# Shaping a minibinder against a GntR-type domain

The starting design is a 65-residue minibinder that lays two helices against its target, an HTH gntR-type domain-containing protein from Actinomycetes.

Target sequence: MQVDDTRPIWVQLVEEFRRRIVTGQWAPESRVPSVRELAQEAGVNPNTVQRALTELDRTGLTATERTAGRFVAAGAGTVEAIRRELAMGAARAYRDDAAAVGLNLDQAVDLLTECWPGAHGAGAGDHDDNQDDSDEH

Starting binder sequence: SPYMSDADIFDEFERFLKEEGYDFTLLQLYKNFSELFPELGLERLNAMSEEERKAAYRAVVEARQ

Predicted starting complex, target first:
Amino acid sequence: MQVDDTRPIWVQLVEEFRRRIVTGQWAPESRVPSVRELAQEAGVNPNTVQRALTELDRTGLTATERTAGRFVAAGAGTVEAIRRELAMGAARAYRDDAAAVGLNLDQAVDLLTECWPGAHGAGAGDHDDNQDDSDEH
Amino acid sequence: SPYMSDADIFDEFERFLKEEGYDFTLLQLYKNFSELFPELGLERLNAMSEEERKAAYRAVVEARQ
Repeated sequence: MQVDDTRPIWVQLVEEFRRRIVTGQWAPESRVPSVRELAQEAGVNPNTVQRALTELDRTGLTATERTAGRFVAAGAGTVEAIRRELAMGAARAYRDDAAAVGLNLDQAVDLLTECWPGAHGAGAGDHDDNQDDSDEH
Repeated sequence: SPYMSDADIFDEFERFLKEEGYDFTLLQLYKNFSELFPELGLERLNAMSEEERKAAYRAVVEARQ
């Protein structure tokens, strides 16, 4: 990951680790990599990683088992809430950018539909976007 | 008062938000907390009194409203 030195590193790690849980890179109930492994991966001080993982424990995303290590503890409802929060942030950013260049809602939605790949990960076929019937005056 | 780490500032910031009645998600909390640092930084925050820090916290949060 790329680290912004102008902001607290442990907060950036918290944000990255939350993304890993939401995307399933760290699967439910799976073992979280060790502090040493994460520090080596991110190129940061182990104490900084420890602070970030302590925050994940405090917020219920991970849990420590004294002899077994740390595990993903976020339930499906928690994961879904975080996913929605992240997706809404992106949607608001897109809305603002589209409005700044003069698009209205219909135009912004059409453009998003046009650039959307034919499949979205494992969700292929859960949306039919090969016909636009809403082109009305 | 003792030197405050960024974790100590975070604890103070989160407590301030609760006392003021802000209802932020964790993502909003982390984002607003991080915004304190490019302009002020840990050294300047430590040079402030608690009341000066609270004023800075309010300013950051209100700029994002």

On the binder's first helix, Asp6 and Phe10 meet the target's Trp10, and Glu14 forms a salt bridge with the target's Arg58. The second helix runs from Leu26 and Leu27, near the target's Thr59 and Glu85, through Tyr30 and Phe33, which cover target valines, to Phe37 and Pro38, beside the target's Arg7 and Pro8.

All structures here are computed, as is every verdict on whether a change strengthens binding, weakens it or leaves it alone. Each design is built from the best so far, the incumbent, and compared with it. Swaps always refer to the binder.

## The two ends of the second helix

L27S is predicted to boost binding greatly. Leu27 rests against the target's Glu85 and Leu86. Serine gives up Leu86 but hydrogen-bonds to the target's Arg18 and Glu85, with a further backbone hydrogen bond to Glu85. A small hydroxyl probably suits these charged neighbors better than a greasy branch does. The binder's Phe10 and Tyr30 also pick up contacts, and this design becomes the incumbent.

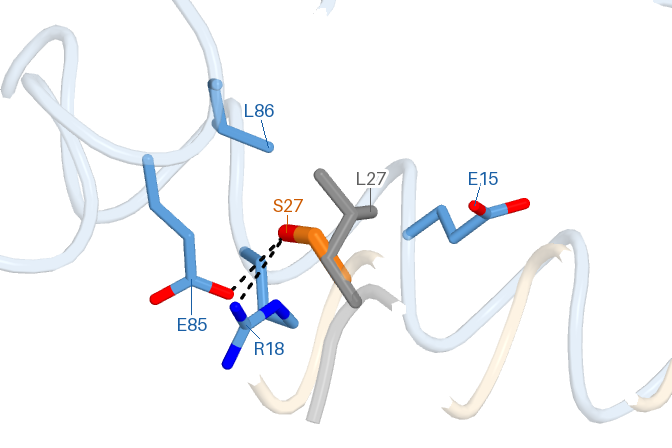
L27S near the target's Arg18, Glu85 and Leu86, with the old side chain gray, the new one orange and target residues blue. Dashes in these pictures mark polar contacts in a single prediction; only those that persist from model to model count as bonds in the text.

With F37H, predicted binding diminishes sharply. Phe37 lies against the target's Pro8, a familiar pairing of an aromatic face with a proline ring. The histidine design has no reliable placement on the target, so its contacts are unknown, but a smaller, more polar ring may cover the proline poorly.

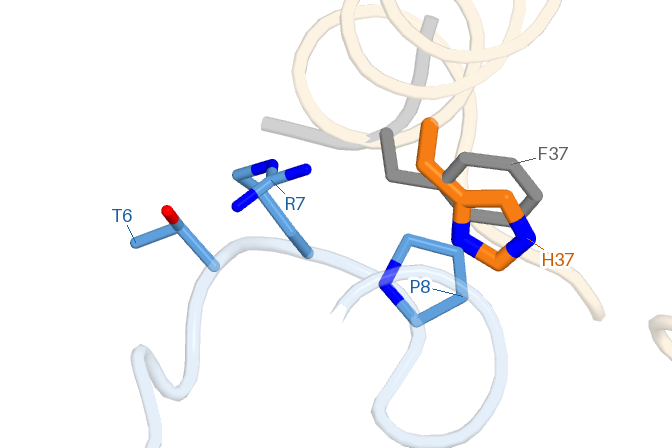
F37H beside the target's Thr6, Arg7 and Pro8.

Together, D6E and F37L are predicted to diminish binding. Glu6 touches the target's Pro8 but lacks the hydrogen bond that Asp6 makes to the target's Trp10. Leu37 still reaches Pro8, while the binder's Ser34 loses its backbone hydrogen bond to the target's Arg7. Either swap could be responsible.

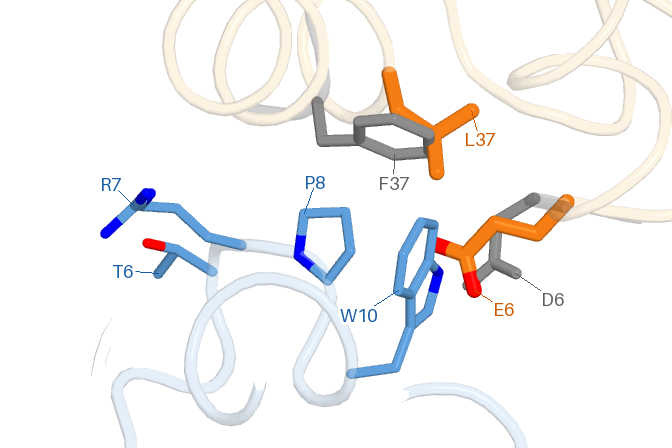
D6E and F37L with the target's Thr6, Arg7, Pro8 and Trp10.

L26K is also expected to diminish binding. In the incumbent, Leu26 sits against the target's Thr59 and makes a backbone hydrogen bond to its Glu85. Lysine keeps neither interaction and brings a positive charge close to the target's Arg58. Lost packing and repulsion are both plausible costs.

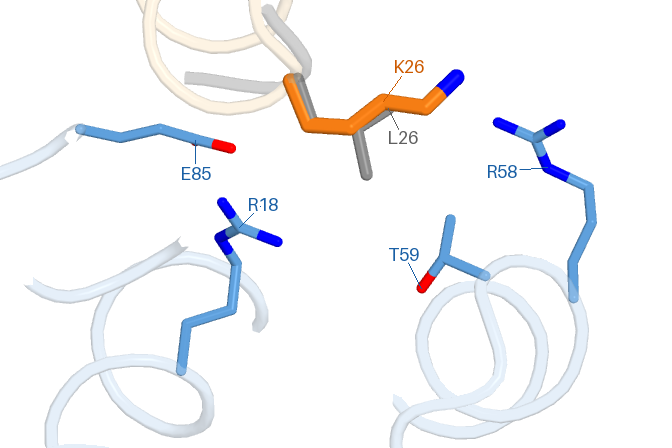
L26K among the target's Arg18, Arg58, Thr59 and Glu85.

Pairing L26K with Q28F diminishes predicted binding steeply. Gln28 only grazes the target's Arg92, and with both swaps the binder finds no convincing position. Since L26K alone does less harm, the phenylalanine appears to add to the damage, though the contacts do not show how.

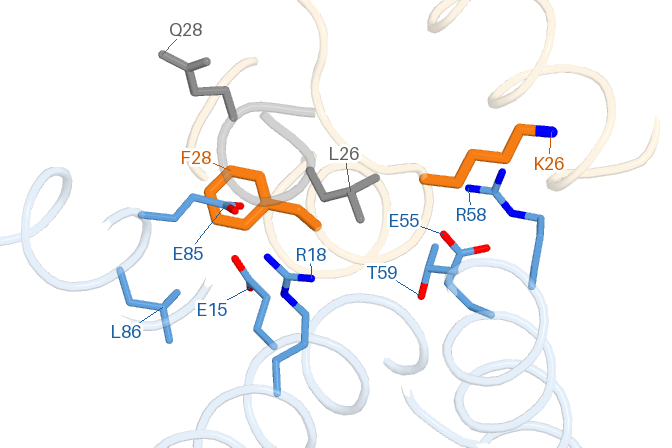
L26K and Q28F laid onto the earlier design's pose, near the target's Arg18, Arg58, Thr59 and Glu85.

The combination of F10N and L26D is predicted to diminish binding heavily. The binder's Phe10 packs against the target's Trp10 and Glu55, and Leu26 against its Thr59. Both give way to short polar side chains, and no dependable complex emerges. Stripping away hydrophobic surface is a likely cause, but the blame cannot be divided.

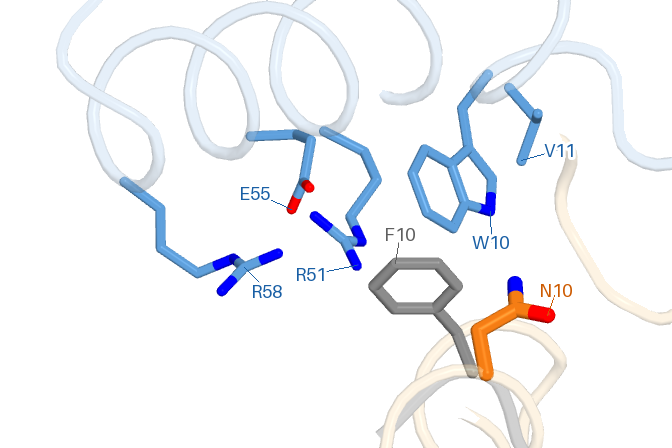
F10N laid onto the earlier design's pose, near the target's Trp10, Arg51 and Glu55.

F37Y with P38R is predicted to boost binding. Tyr37 keeps the target's Pro8 and extends to Arg7. Where Pro38 simply leans on Arg7, Arg38 forms a salt bridge with the target's Asp4 and a hydrogen bond to its Thr6, at the price of lying near Arg7's positive charge.

Elsewhere, the binder's Asp11 gains a salt bridge to the target's Arg51, and Ser34 trades its backbone hydrogen bond to Arg7 for a side-chain one. Less helpfully, Tyr30 sheds some packing and the binder's Lys18 approaches the target's Arg58. The wider grip on the target's N-terminal loop may outweigh these costs. Both swaps join the incumbent.

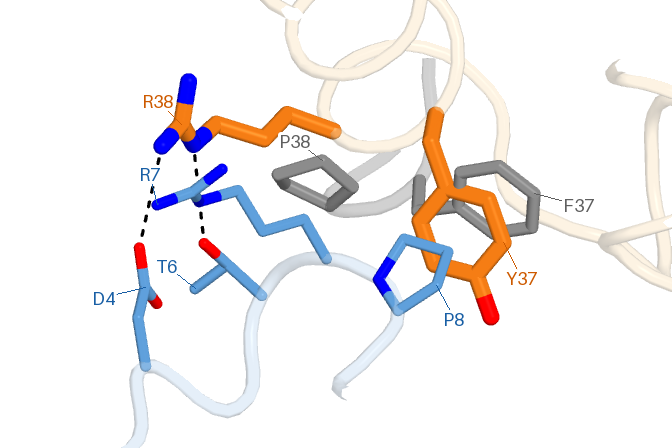
F37Y and P38R against the target's Asp4, Thr6, Arg7 and Pro8.

## The connecting loop and the rim of the interface

Y22F leaves predicted binding essentially unchanged. This position lies in the binder's loop between the two helices, and neither ring makes lasting contact with the target. The hydroxyl seems to matter little, and the incumbent keeps Tyr22.

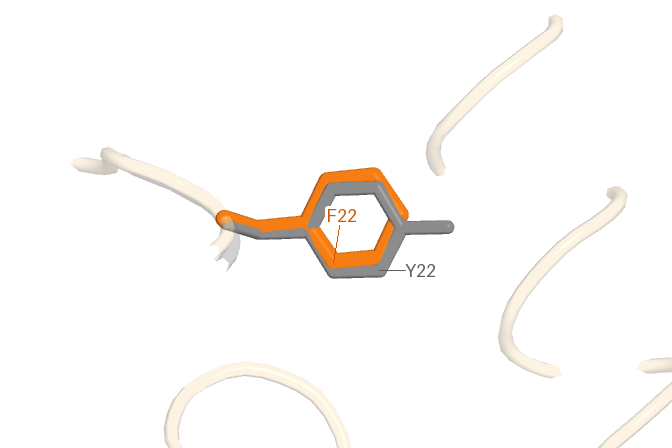
Y22F, with no target residue close enough to be drawn.

The swap R38Y is predicted to diminish binding. Tyrosine still lies against the target's Thr6, but the hydrogen bond to it and the salt bridge to Asp4 disappear. Removing the like charge beside the target's Arg7 does not compensate, which suggests that arginine's polar interactions are worth more than bulk alone.

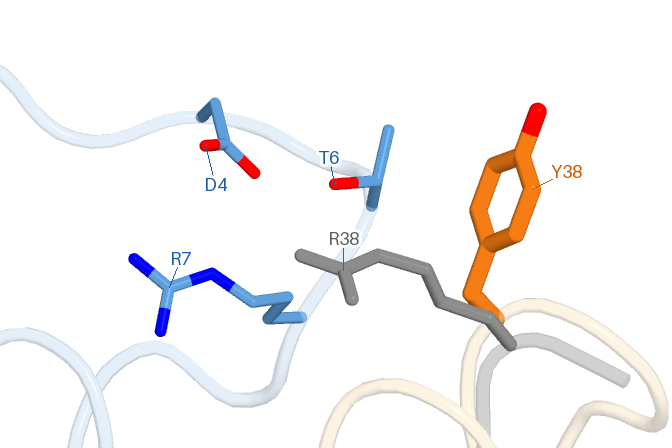
R38Y beside the target's Asp4, Thr6 and Arg7.

## Both helices, around the target's Trp10 and Arg7

A7D and F10M together diminish computed binding by a wide margin. Ala7 rests on the target's Arg51, and Asp7 adds a salt bridge to it, but the binder's Asp11 loses its own bridge to that arginine. Met10 still touches the target's Trp10, now with a flexible chain in place of a flat ring. The design may be merely relocating a salt bridge while giving up aromatic packing.

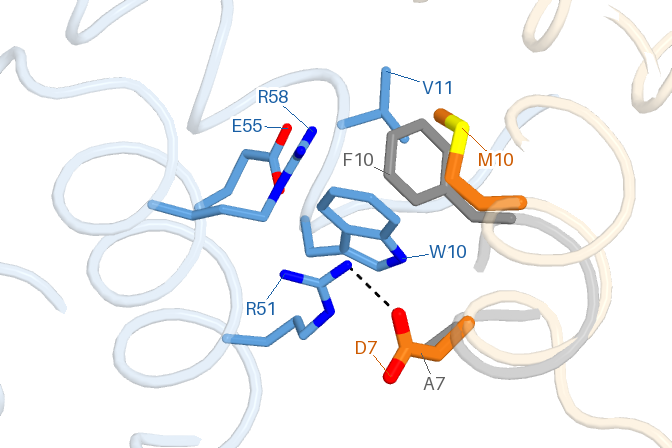
A7D and F10M near the target's Trp10, Arg51 and Glu55.

For T25H, S34E and Y37W combined, binding is predicted to diminish drastically. In the incumbent, Thr25 touches the target's Glu85, Ser34 hydrogen-bonds to its Arg7, and Tyr37 covers Arg7 and Pro8. The new design cannot be placed with confidence. All three replacements are larger, so crowding is possible, but no single swap can be blamed.

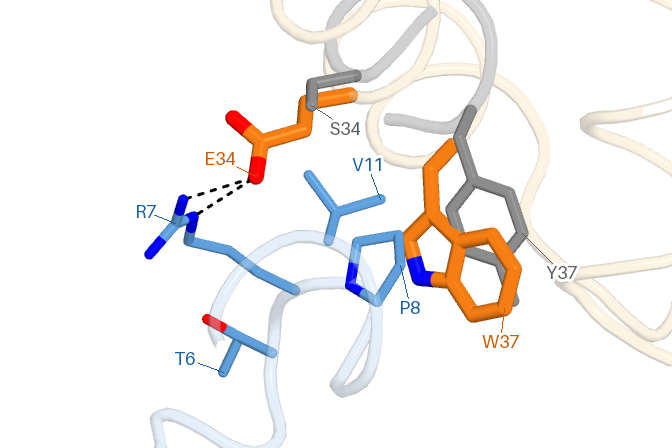
S34E and Y37W by the target's Thr6, Arg7, Pro8 and Val11.

A design carrying D8E, L26M and E35D is predicted to boost binding. Met26 packs against the target's Thr59, as leucine did, and binder positions 8 and 35 have no persistent target contact before or after. The visible gain is that the binder's Ala7 now touches the target's Trp10. These contacts do little to explain the improvement or assign it to one swap. All three are carried into the incumbent.

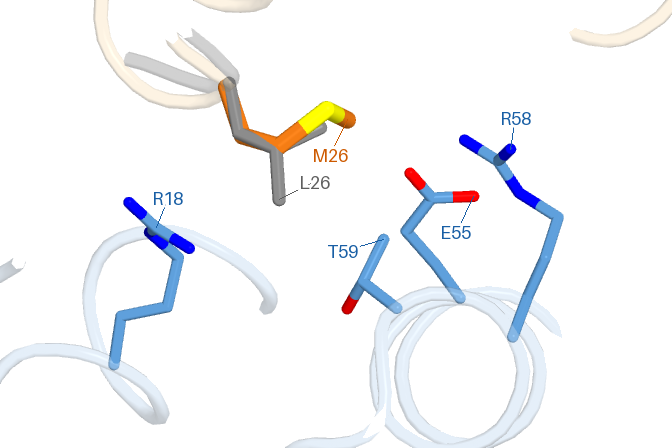
L26M near the target's Arg18, Glu55, Arg58 and Thr59.

Predicted binding diminishes with F10L and K31R. Leu10 stays against the target's Trp10, and Arg31, like the lysine before it, only brushes the target's Glu15. However, the binder's Asp11 loses its bridge to Arg51 and Met26 leaves Thr59, while Lys18 moves away from the target's Arg58. The smaller side chain at position 10 may seat the binder differently, although Arg31 could contribute.

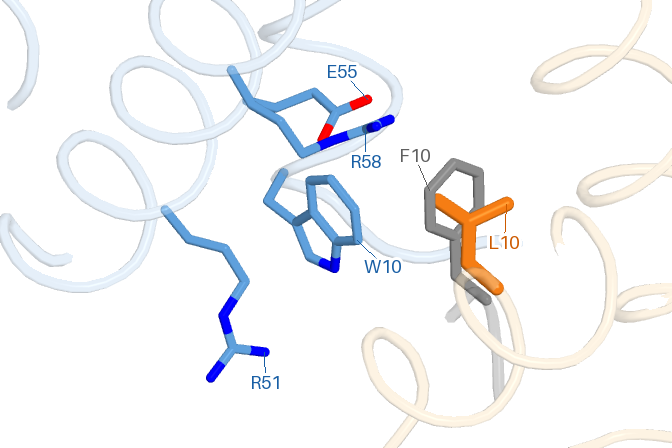
F10L with the target's Trp10, Arg51, Glu55 and Arg58.

D6Q plus A7D is predicted to diminish binding. Gln6 preserves the aspartate's contacts with the target's Pro8 and Trp10. Asp7 again bridges to the target's Arg51, and again Asp11 loses that partner, hinting that the two binder aspartates compete. Ala7's packing on Trp10 also goes, along with Met26's on Thr59 and Ser34's hydrogen bond to Arg7. New packing by Tyr30 and Arg38 apparently falls short of repaying this.

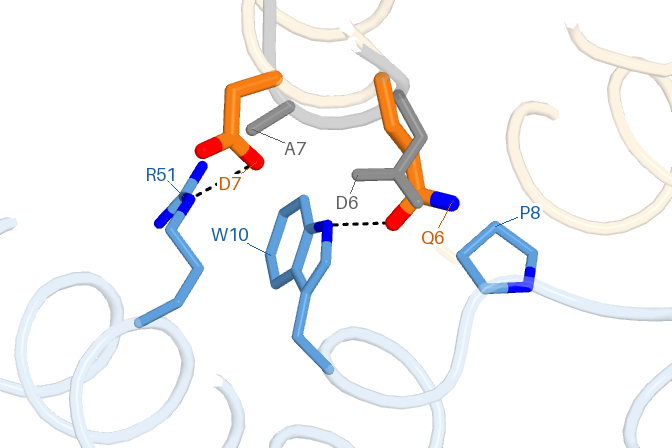
D6Q and A7D beside the target's Pro8, Trp10 and Arg51.

The trio E14P, K31Q and F33Y is expected to diminish binding severely. Pro14 abandons the glutamate's salt bridge with the target's Arg58, and proline, lacking a backbone NH, tends to disrupt a helix. Gln31 loses a faint contact with the target's Glu15. Tyr33 keeps the target's Pro8 and Val11 and adds Trp10, yet the binder's Asp6, Ala7 and Met26 all lose packing. Proline is the natural suspect, though it is not tested alone.

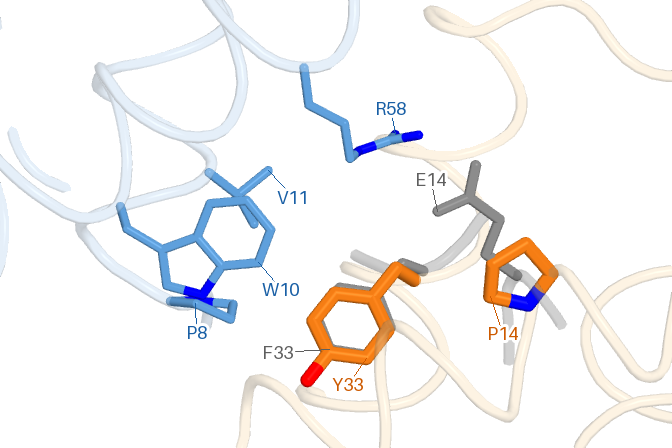
E14P and F33Y with the target's Pro8, Trp10, Val11 and Arg58.

On its own, F10V is predicted to diminish binding greatly. Valine still touches the target's Trp10, and the only contact lost is the binder's Ser34 packing against Arg7. That understates the outcome. Valine probably covers much less of the tryptophan than phenylalanine does, and its branched shape is less comfortable in a helix.

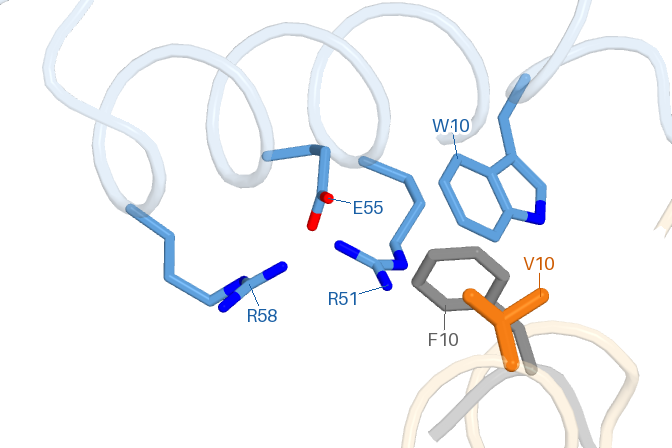
F10V near the target's Trp10, Arg51, Glu55 and Arg58.

With Y37E and R38N, modelled binding diminishes dramatically. Tyr37 spans the target's Thr6, Arg7 and Pro8 in the incumbent, whereas glutamate reaches only Pro8. Asn38 hardly meets Thr6 and loses the arginine's bonds to it and to Asp4. The first helix also loses contacts, including Asp11's salt bridge, though Tyr30 regains the target's Val11. A looser hold on the target's loop may unsettle the wider interface.

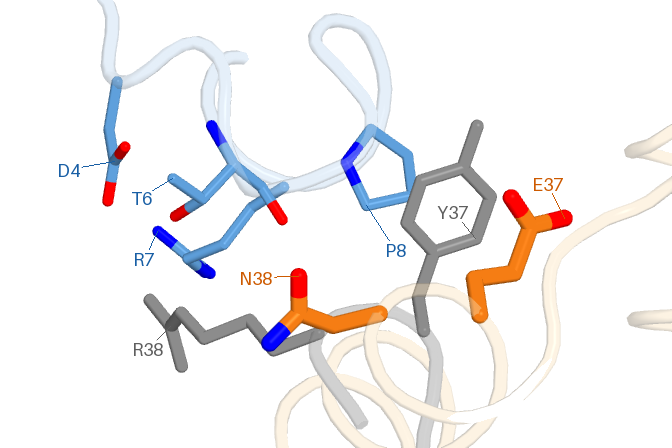
Y37E and R38N against the target's Asp4, Thr6, Arg7 and Pro8.

## What this target wants from a binder

The best design carries D8E, L26M, L27S, E35D, F37Y and P38R. It is predicted to bind far better than the starting design, with a confidently modelled interface.

Final binder sequence: SPYMSDAEIFDEFERFLKEEGYDFTMSQLYKNFSDLYRELGLERLNAMSEEERKAAYRAVVEARQ

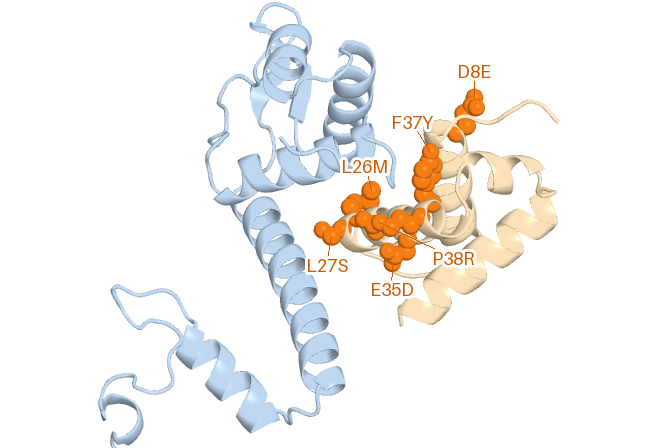
The whole final complex, with the target pale blue, the binder pale orange and side chains that differ from the start as orange spheres.

At the start of the second helix, the predictions favor a small hydrogen-bonding serine at binder position 27, facing the target's Arg18 and Glu85. This is the clearest gain from a single swap. Next door, position 26 does best with a nonpolar methionine or leucine against the target's Thr59.

At the other end, they favor tyrosine or phenylalanine at position 37 over the target's Pro8, and a long, positive arginine at 38 reaching its Asp4 and Thr6. In between, Tyr30 and Phe33 cover the target's valines and Ser34 bonds to its Arg7, though none of these three is varied alone.

On the first helix, the predictions favor phenylalanine at position 10 against the target's Trp10, since every design that replaces it fares worse. The best design also keeps Asp6 bonded to that tryptophan, a small Ala7, and the acidic Asp11 and Glu14 paired with the target's Arg51 and Arg58.

They argue against lysine at 26, histidine at 37, tyrosine at 38 and valine at 10. On the weaker evidence of combined swaps, they also discourage aspartate at 7 or 26, phenylalanine at 28 and proline at 14. A new salt bridge deserves particular scrutiny when an existing one to the same target residue disappears.